Reshaping a nanobody against a bacterial bAvd-like protein

The surface this nanobody covers is mostly helical, formed by stretches near the two ends of the target's chain and edged by an N-terminal loop. It mixes hydrophobic side chains with glutamates and lysines. The target is a bAvd-like domain-containing protein from bacteria, and the sequence may represent just one domain.

Target: MFYENMPLYLLLIEILKIEYTYIHNVQKEYKYSLGDEVICLTWNIIDLFIEAQTTNANTGEKKKIVTTIAQKLECLKLRIRFLTELKQLSLHQTTHINELVVGIGKMIGSWQKNV

Starting nanobody: EVQLQASGGGFVQPGGSLRLSCAASGALYRTILMGWFRQAPGKEREFVSAIIDVPGDTHYYADSVKGRFTISRDNSKNTVYLQMNSLRAEDTATYYCAWLVLDSDDKAYLYWGQGTQVTVSS

Predicted structure:
């Protein structure tokens, strides 16, 4: 499995678990729109991560996939921020998620440079 | 700057136990993840176990070590541990600890220790 990138994978799985917990309590008018988008973006990032692991680096396709992961992380960050602005996440919950997201961003940034 | 010192390796018979320690020193601000990896000669480095620093701590184990290895931490000593029980010949490897940390500017860094040798042989 993804030995060099295992920290990134573990953080993605952990943030997904946290999202399911926090989104559970989001009000219905935001839950199936913004809330679902947060969860779906994280699943898409995980799926792209798995695809990148099985993609040959020599073709440039791996670099494209990793770049897409980085772009989707920025989209995820924005939606998490917006849930906080709508008071659907507490400051503590937002801080908790953001610390993990910063670690994820570092791992993705390093991956982009080396692929 | 963070420095990691891994220790506790050694020579042990099959079925035996060892406890690895990884102490971090330097400018620690916020730890996100602490983990153990291992590399046998001629093989790729593989994941063993990790703690993610969330309320209640989340522990992860590779399938090959579940039920035999236990990861734990002592925040007062900035140390992560790996208790290895029921050791097998295939556990023979150099064990490396890794820490993913944030600085005060929310920049993340991944640090690696130099490793400690574990040899399981009859």
């Amino acid at each position: 499995m993804f030995y060099e990138n295992m920290p990134l994978y573990l953080l993605l799985i952990e943030i997904l678990k946290i999202e399911y917990t926090y989104i559970h309590n989001v009000q219905k008018e935001y839950k199936y729109s913004l809330g679902d988008e947060v969860i779906c973006l994280t699943w898409n990032i995980i799926d792209l991560f798995i695809e990148a692991q099985t993609t040959n680096a020599n073709t440039g396709e791996k670099k494209k996939i990793v770049t897409t992961i980085a772009q989707k992380l920025e989209c995820l960050k924005l939606r998490i921020r917006f849930l906080t602005e709508l008071k659907q996440l507490s400051l503590h919950q937002t801080t908790h998620i953001n610390e993990l997201v910063v670690g994820i961003g570092k791992m993705i940034g390093s991956w982009q440079k080396n692929v | 700057e963070v420095q990691l010192q891994a220790s506790g390796g050694g020579f042990v018979q099959p079925g035996g136990s060892l406890r690895l320690s990884c102490a971090a020193s330097g400018a620690l601000y916020r730890t996100i993840l602490m983990g153990w990896f291992r590399q046998a000669p001629g093989k790729e480095r593989e994941f063993v176990s990790a703690i993610i620093d969330v309320p209640g701590d989340t522990h992860y184990y590779a399938d090959s070590v579940k039920g035999r290895f236990t990861i734990s931490r002592d925040n007062s000593k900035n140390t992560v541990y790996l208790q290895m029980n029921s050791l097998r010949a295939e556990d023979t490897a150099t064990y490396y600890c890794a820490w993913l940390v944030l600085d005060s500017d929310d920049k993340a860094y991944l640090y690696w220790g130099q490793g400690t040798q574990v040899t399981v042989s009859s």

Every structure and binding outcome here is a computer prediction, and none has been measured. Residues are numbered sequentially along each chain, with no antibody numbering scheme. Each trial makes a replacement in the binder and compares it with the working design, the best one so far.

1. Q: Does I32K, in CDR1, help or hurt predicted binding? A: It hurts badly. The binder's Ile32 only grazes the target's Leu11, Glu99, Leu100 and Gly103, yet with lysine there the complex has no reliable pose. A charge may be hard to accommodate beside this largely nonpolar patch, or the isoleucine may support the loop's shape.

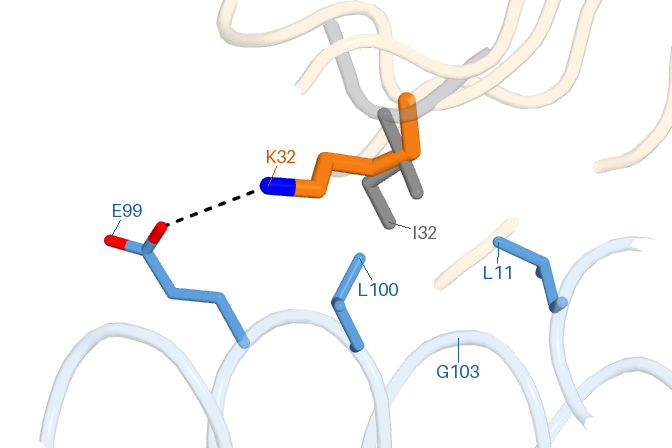
I32K near the target's Leu11, Glu99, Leu100 and Gly103, with the old side chain in gray, the new one in orange and target residues in blue. Only one of the repeated predictions is pictured each time, with dashes for its possible hydrogen bonds; the text counts only contacts that most of the models share.

2. Q: Is predicted binding preserved, improved or reduced following L33N, also in CDR1? A: Greatly reduced. The binder's Leu33 rests against the target's Pro7 and Leu11, and the asparagine variant finds no convincing way to dock. Asparagine is close to leucine in size, but these side chains offer its amide no hydrogen-bonding partner, which probably explains the loss.

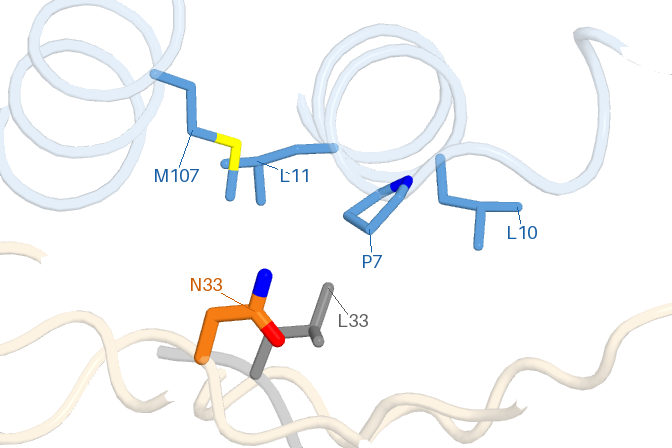
L33N with the target's Pro7, Leu10, Leu11 and Met107.

3. Q: If the L100D variant were built, would it be expected to beat the working design? A: Probably not; it would fall far short. The binder's Leu100, in CDR3, lies over the target's Gly103 and Met107. Glycine leaves room on a helix for a neighbor's hydrophobic side chain, whereas aspartate would have to shed water to sit there. The variant yields no trustworthy pose.

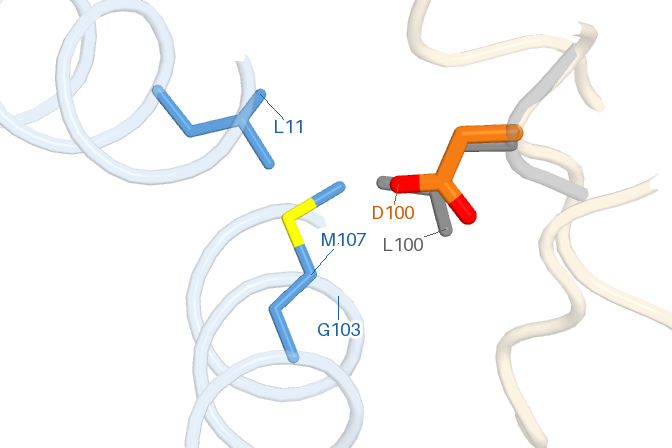
L100D with the target's Leu11, Gly103 and Met107.

4. Q: Is T58S, in CDR2, predicted to help or hurt? A: It helps. The binder's Thr58 both presses against the target's Glu14 and hydrogen-bonds to it, while serine keeps only the hydrogen bond. The binder's Tyr60 now leans on Glu14, and its Leu33 slips off the target's Leu11. Removing the methyl group may let the residues around the glutamate settle more comfortably. T58S joins the working design.

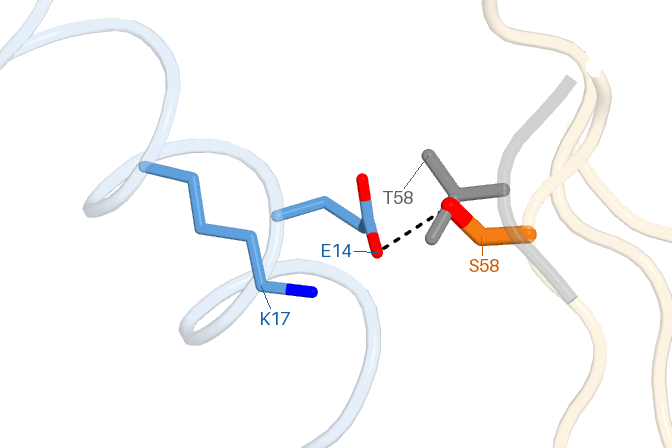
T58S with the target's Glu14 and Lys17.

5. Q: Does I32V preserve, improve or reduce modelled binding? A: It reduces it. Valine, one carbon smaller than the binder's isoleucine, still brushes the target's Leu11, Glu99 and Leu100 but no longer reaches Gly103. So faint a contact hardly explains the drop, though it suggests that shape matters here as well as charge.

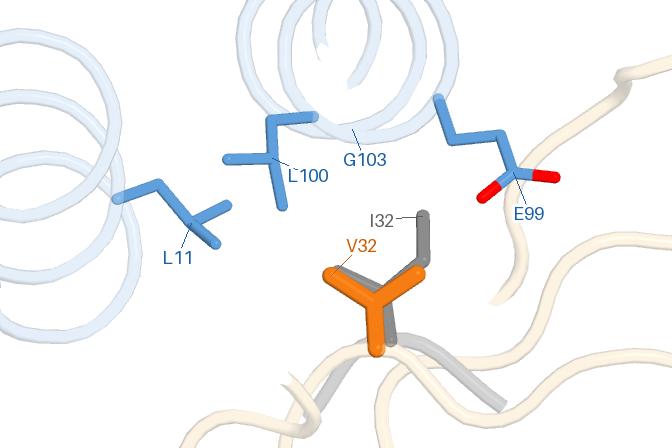
I32V with the target's Leu11, Glu99, Leu100 and Gly103.

6. Q: Would an R30N variant be expected to outdo the working design? A: Probably not; they would be about even. The binder's Arg30, in CDR1, lies against the target's Glu99 and forms a salt bridge with it. Asparagine offers a hydrogen bond instead. Elsewhere, the binder's Ile32, Leu33 and Phe37 pick up the target's Leu11, Leu10 and Tyr3 respectively, while its Tyr60 stops leaning on Glu14. A neutral donor appears to be enough here, and the working design keeps arginine.

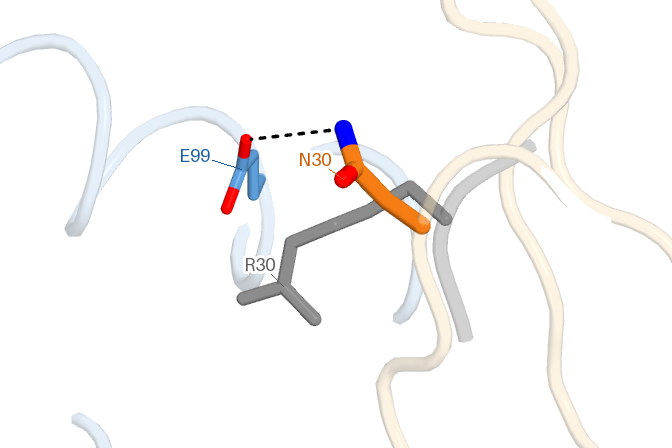
R30N with the target's Glu99.

7. Q: Does L33A help or hurt in the prediction? A: It hurts. In the working design, the binder's Leu33 touches the target's Pro7, while alanine makes no lasting contact with the target. A methyl group is nonpolar but seems too short to bridge the gap.

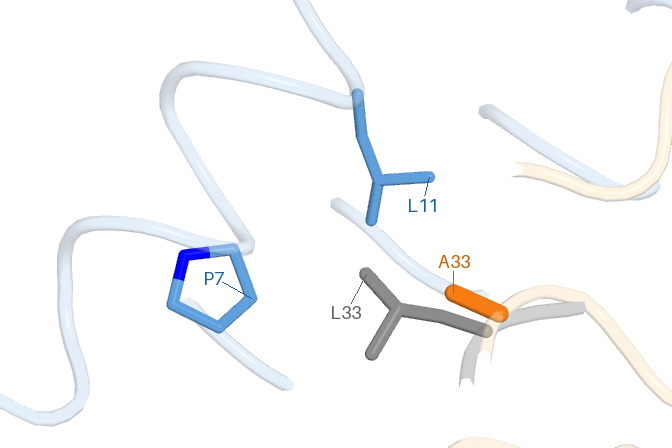
L33A with the target's Pro7 and Leu11.

8. Q: Is computed binding preserved, improved or reduced following A108P, in CDR3? A: Reduced. The binder's Ala108 nestles against the target's Val102 and Lys106, whereas proline meets Lys106 and Met107. The binder's Leu100 trades the target's Gly103 for Met107, and its Leu102 loses Val102, although its Phe37 gains Tyr3. Proline's constrained backbone may shift the loop away from its preferred seat on the helix.

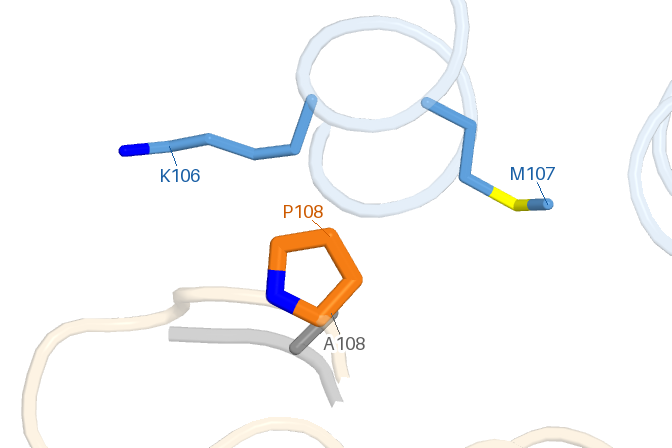
A108P with the target's Lys106 and Met107, the old binder laid onto the new pose.

9. Q: If S58R were made, would it be predicted to bind better than the working design? A: Probably not; the two would be roughly level. The binder's serine hydrogen-bonds to the target's Glu14. Arginine lies along that glutamate and forms a salt bridge, and the binder's Leu33 and Leu100 regain the target's Leu11 and Met107. However, the new positive charge also sits close to the target's Lys17, and repulsion may cancel the benefit. Serine stays.

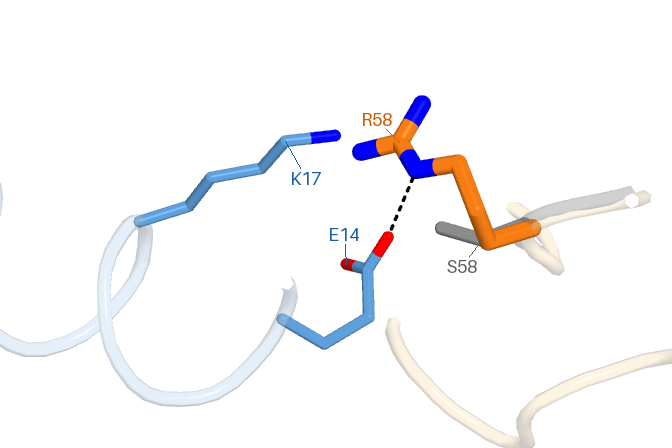
S58R with the target's Glu14 and Lys17.

10. Q: Is I32R expected to help or hurt? A: It hurts. Arginine makes firmer contact with the target's Leu11 and Leu100 than the binder's isoleucine does, and the binder's Leu33 and Phe37 add contacts nearby. But its Arg30, Tyr60 and Leu100 lose their packing against the target's Glu99, Glu14 and Gly103 respectively. With lysine, valine and arginine all falling short, isoleucine's particular size and shape seem to suit this spot.

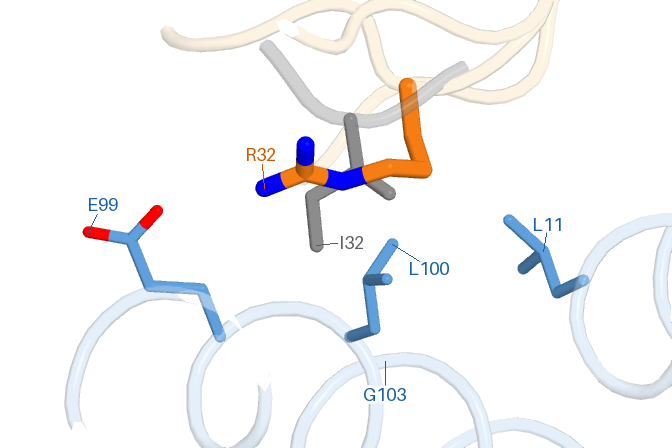
I32R with the target's Leu11, Glu99, Leu100 and Gly103.

11. Q: Does I52T, in CDR2, leave predicted binding preserved, improved or reduced? A: Sharply reduced. The binder's Ile52 spans the target's Leu10, Leu11 and Glu14, and with threonine no dependable complex emerges. Threonine keeps the branched shape but is smaller and carries a hydroxyl, probably a poor cover for a pair of leucines.

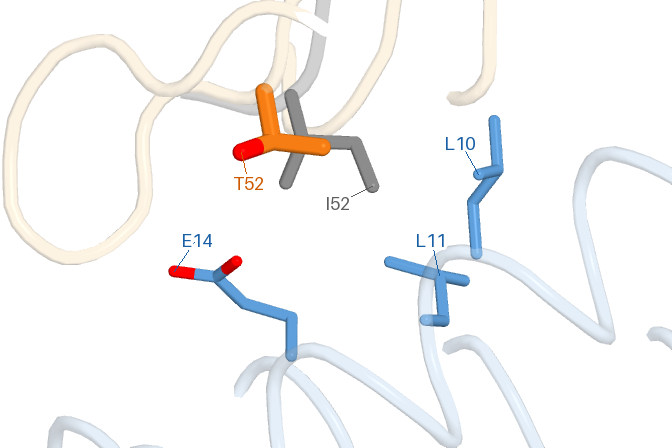
I52T with the target's Leu10, Leu11 and Glu14.

12. Q: Would an L33R variant be expected to beat the working design? A: Probably not; it would trail by a wide margin. The binder's Leu33 sits against the target's Pro7, and the arginine variant has no credible docking position. A long, charged side chain likely fits badly in this hydrophobic area.

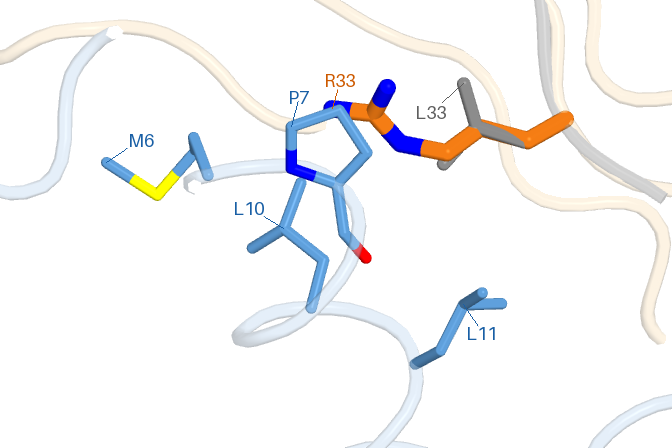
L33R with the target's Met6, Pro7, Leu10 and Leu11, the variant laid onto the earlier design's pose.

13. Q: Does L110I, in CDR3, help or hurt modelled binding? A: It helps. The binder's Leu110 contacts the target's Met107, and isoleucine reaches both Met107 and Lys106. The binder's Ile32, Leu33 and Leu100 also close onto the target's Glu99, Leu11 and Met107 respectively. Since the two side chains are isomers, the gain presumably comes from shape, with a branch nearer the backbone fitting this helix better. L110I is carried forward alongside T58S.

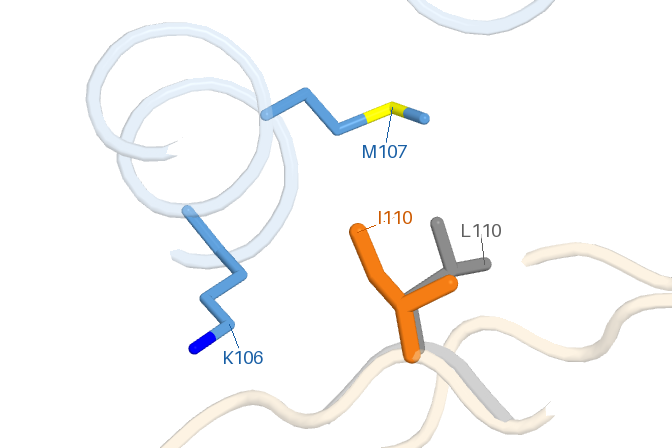
L110I with the target's Lys106 and Met107.

14. Q: With Ile110 now in the binder, is predicted binding preserved, improved or reduced following L33R? A: Heavily reduced again. The binder's Leu33 now touches both Pro7 and Leu11 of the target, and arginine once more leaves the pose unresolved. Taken with asparagine and alanine, this suggests that the position needs a side chain both nonpolar and reasonably large.

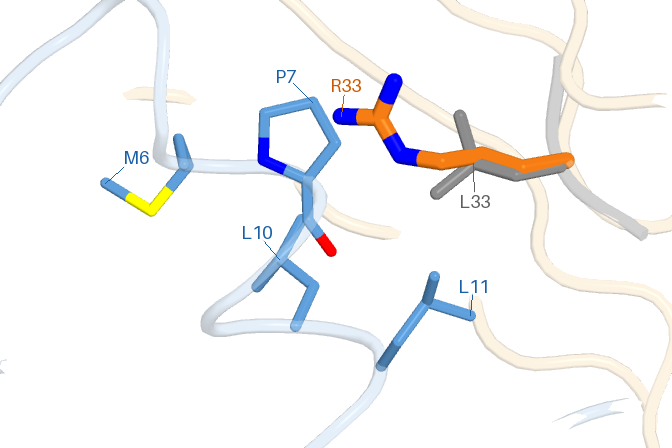
L33R with the target's Met6, Pro7, Leu10 and Leu11, the variant overlaid on the earlier design's pose.

15. Q: If P55V were built, would it be predicted to surpass the working design? A: Probably not; it would fall well behind. The binder's Pro55, in CDR2, only skims the target's His96. Valine makes fuller contact with it, and the binder's Val54 gains the target's Leu100. Meanwhile the binder's Leu33 and Ile110 lose the target's Leu11 and Lys106, and its Asp106 moves away from the like-charged Glu99. These mixed changes do not explain so large a drop. Proline may be holding the loop in shape.

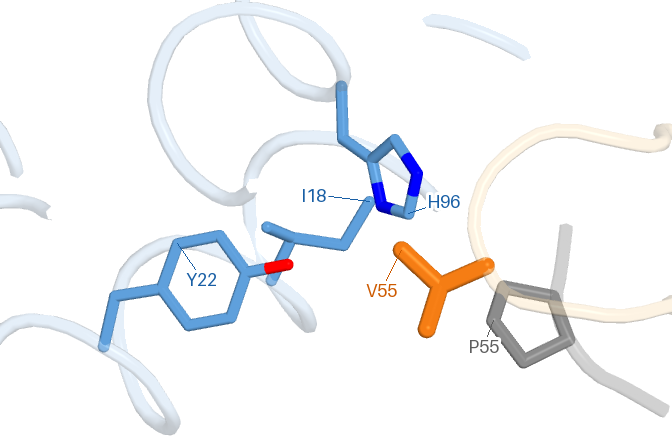
P55V with the target's Ile18, Tyr22 and His96.

16. Q: Is D106L, in CDR3, predicted to help or hurt? A: It helps. The binder's Asp106 puts a negative charge close to the target's Glu99, while leucine is neutral and lightly touches the target's Glu99 and Val102. The binder's Tyr29 gains a hydrogen bond to Glu99, though its Arg30 and Ile32 no longer press against that residue. With so little contact from the leucine itself, relief of repulsion is the likelier cause. D106L enters the working design.

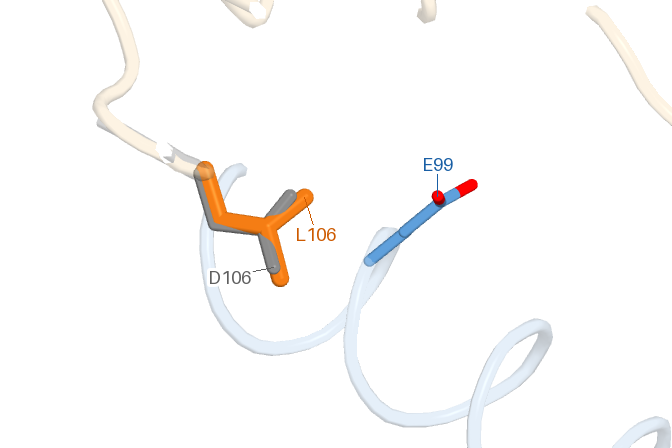
D106L with the target's Glu99.

17. Q: Is expected binding preserved, improved or reduced following R30Y? A: Reduced. The binder's Arg30 forms a salt bridge with the target's Glu99, whereas tyrosine simply rests against it. The binder's Tyr29 also loses its hydrogen bond to Glu99, although its Ile32 gains the target's Leu11. Since asparagine holds level in trial 6, the trouble is probably the loss of polar bonding to the glutamate, more than the loss of charge.

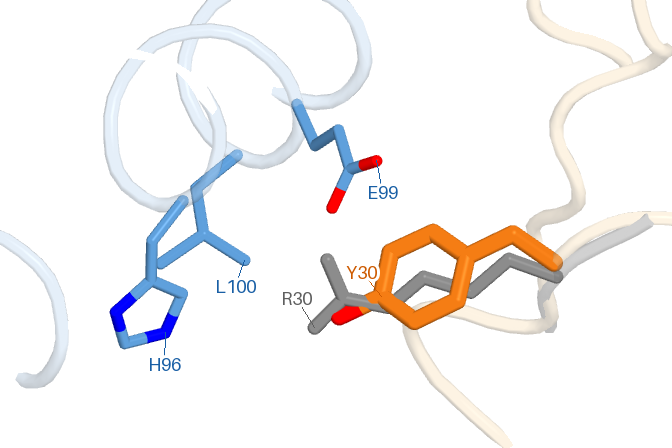
R30Y with the target's His96, Glu99 and Leu100.

18. Q: Would an L102N variant be expected to bind better than the working design? A: Probably not; it would fall short. The binder's Leu102, in CDR3, covers the target's Glu99 and Val102, and asparagine exchanges this for a hydrogen bond to the Glu99 backbone. The binder's Leu106 moves onto Val102, but its Tyr29 loses the bond to Glu99 and its Leu100 loses the target's Lys106. The new hydrogen bond apparently cannot repay the lost hydrophobic cover.

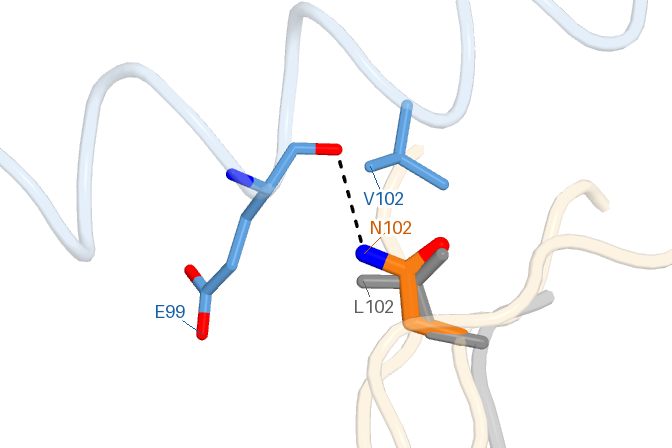
L102N with the target's Glu99 and Val102.

The best design overall carries T58S, L110I and D106L. It is predicted to bind far better than the starting nanobody, and its interface is modelled with confidence.

Final nanobody: EVQLQASGGGFVQPGGSLRLSCAASGALYRTILMGWFRQAPGKEREFVSAIIDVPGDSHYYADSVKGRFTISRDNSKNTVYLQMNSLRAEDTATYYCAWLVLDSDLKAYIYWGQGTQVTVSS

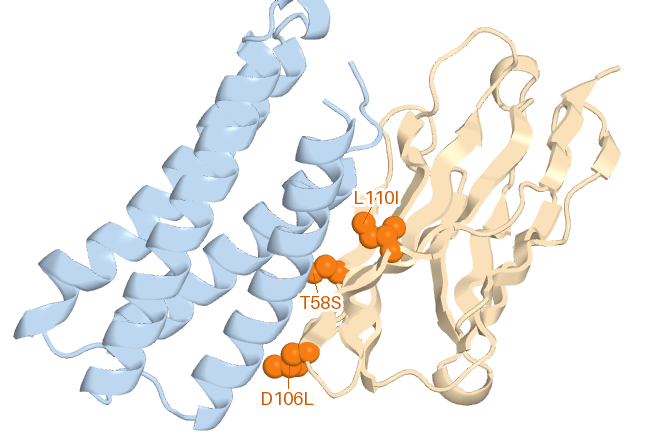
The whole final complex, with the target in pale blue, the binder in pale orange and the side chains that differ from the start as orange spheres.

So what does this target want? The predictions favor well-fitted hydrophobic side chains on both helical stretches. On the N-terminal one, the binder's Leu33 and Ile52 cover the target's Pro7, Leu10 and Leu11. On the C-terminal one, the binder's Leu100, Leu102, Ala108 and Ile110 cover the target's Val102, Gly103, Lys106 and Met107. The binder's framework adds contacts that these trials leave untested: Phe37 and Phe47 lie around the target's Pro7, Arg45 pairs with Glu4, and Ala62 meets Phe2.

At the target's glutamates, the predictions favor polar partners. Glu14 takes hydrogen bonds from the binder's Ser58 and Tyr60, and arginine at 58 brings no further gain, perhaps because of the target's Lys17. Glu99 pairs with the binder's Tyr29 and Arg30, with asparagine an even trade at 30 in an earlier design, and it prefers leucine to aspartate at binder position 106.

The changes to avoid, by these predictions, are polar or charged side chains at binder positions 33, 52, 100 and 102, alanine at 33, tyrosine at 30 and proline at 108. The binder's Ile32 and Pro55 are also best kept, since every replacement tried there lowers predicted binding despite their light contact with the target.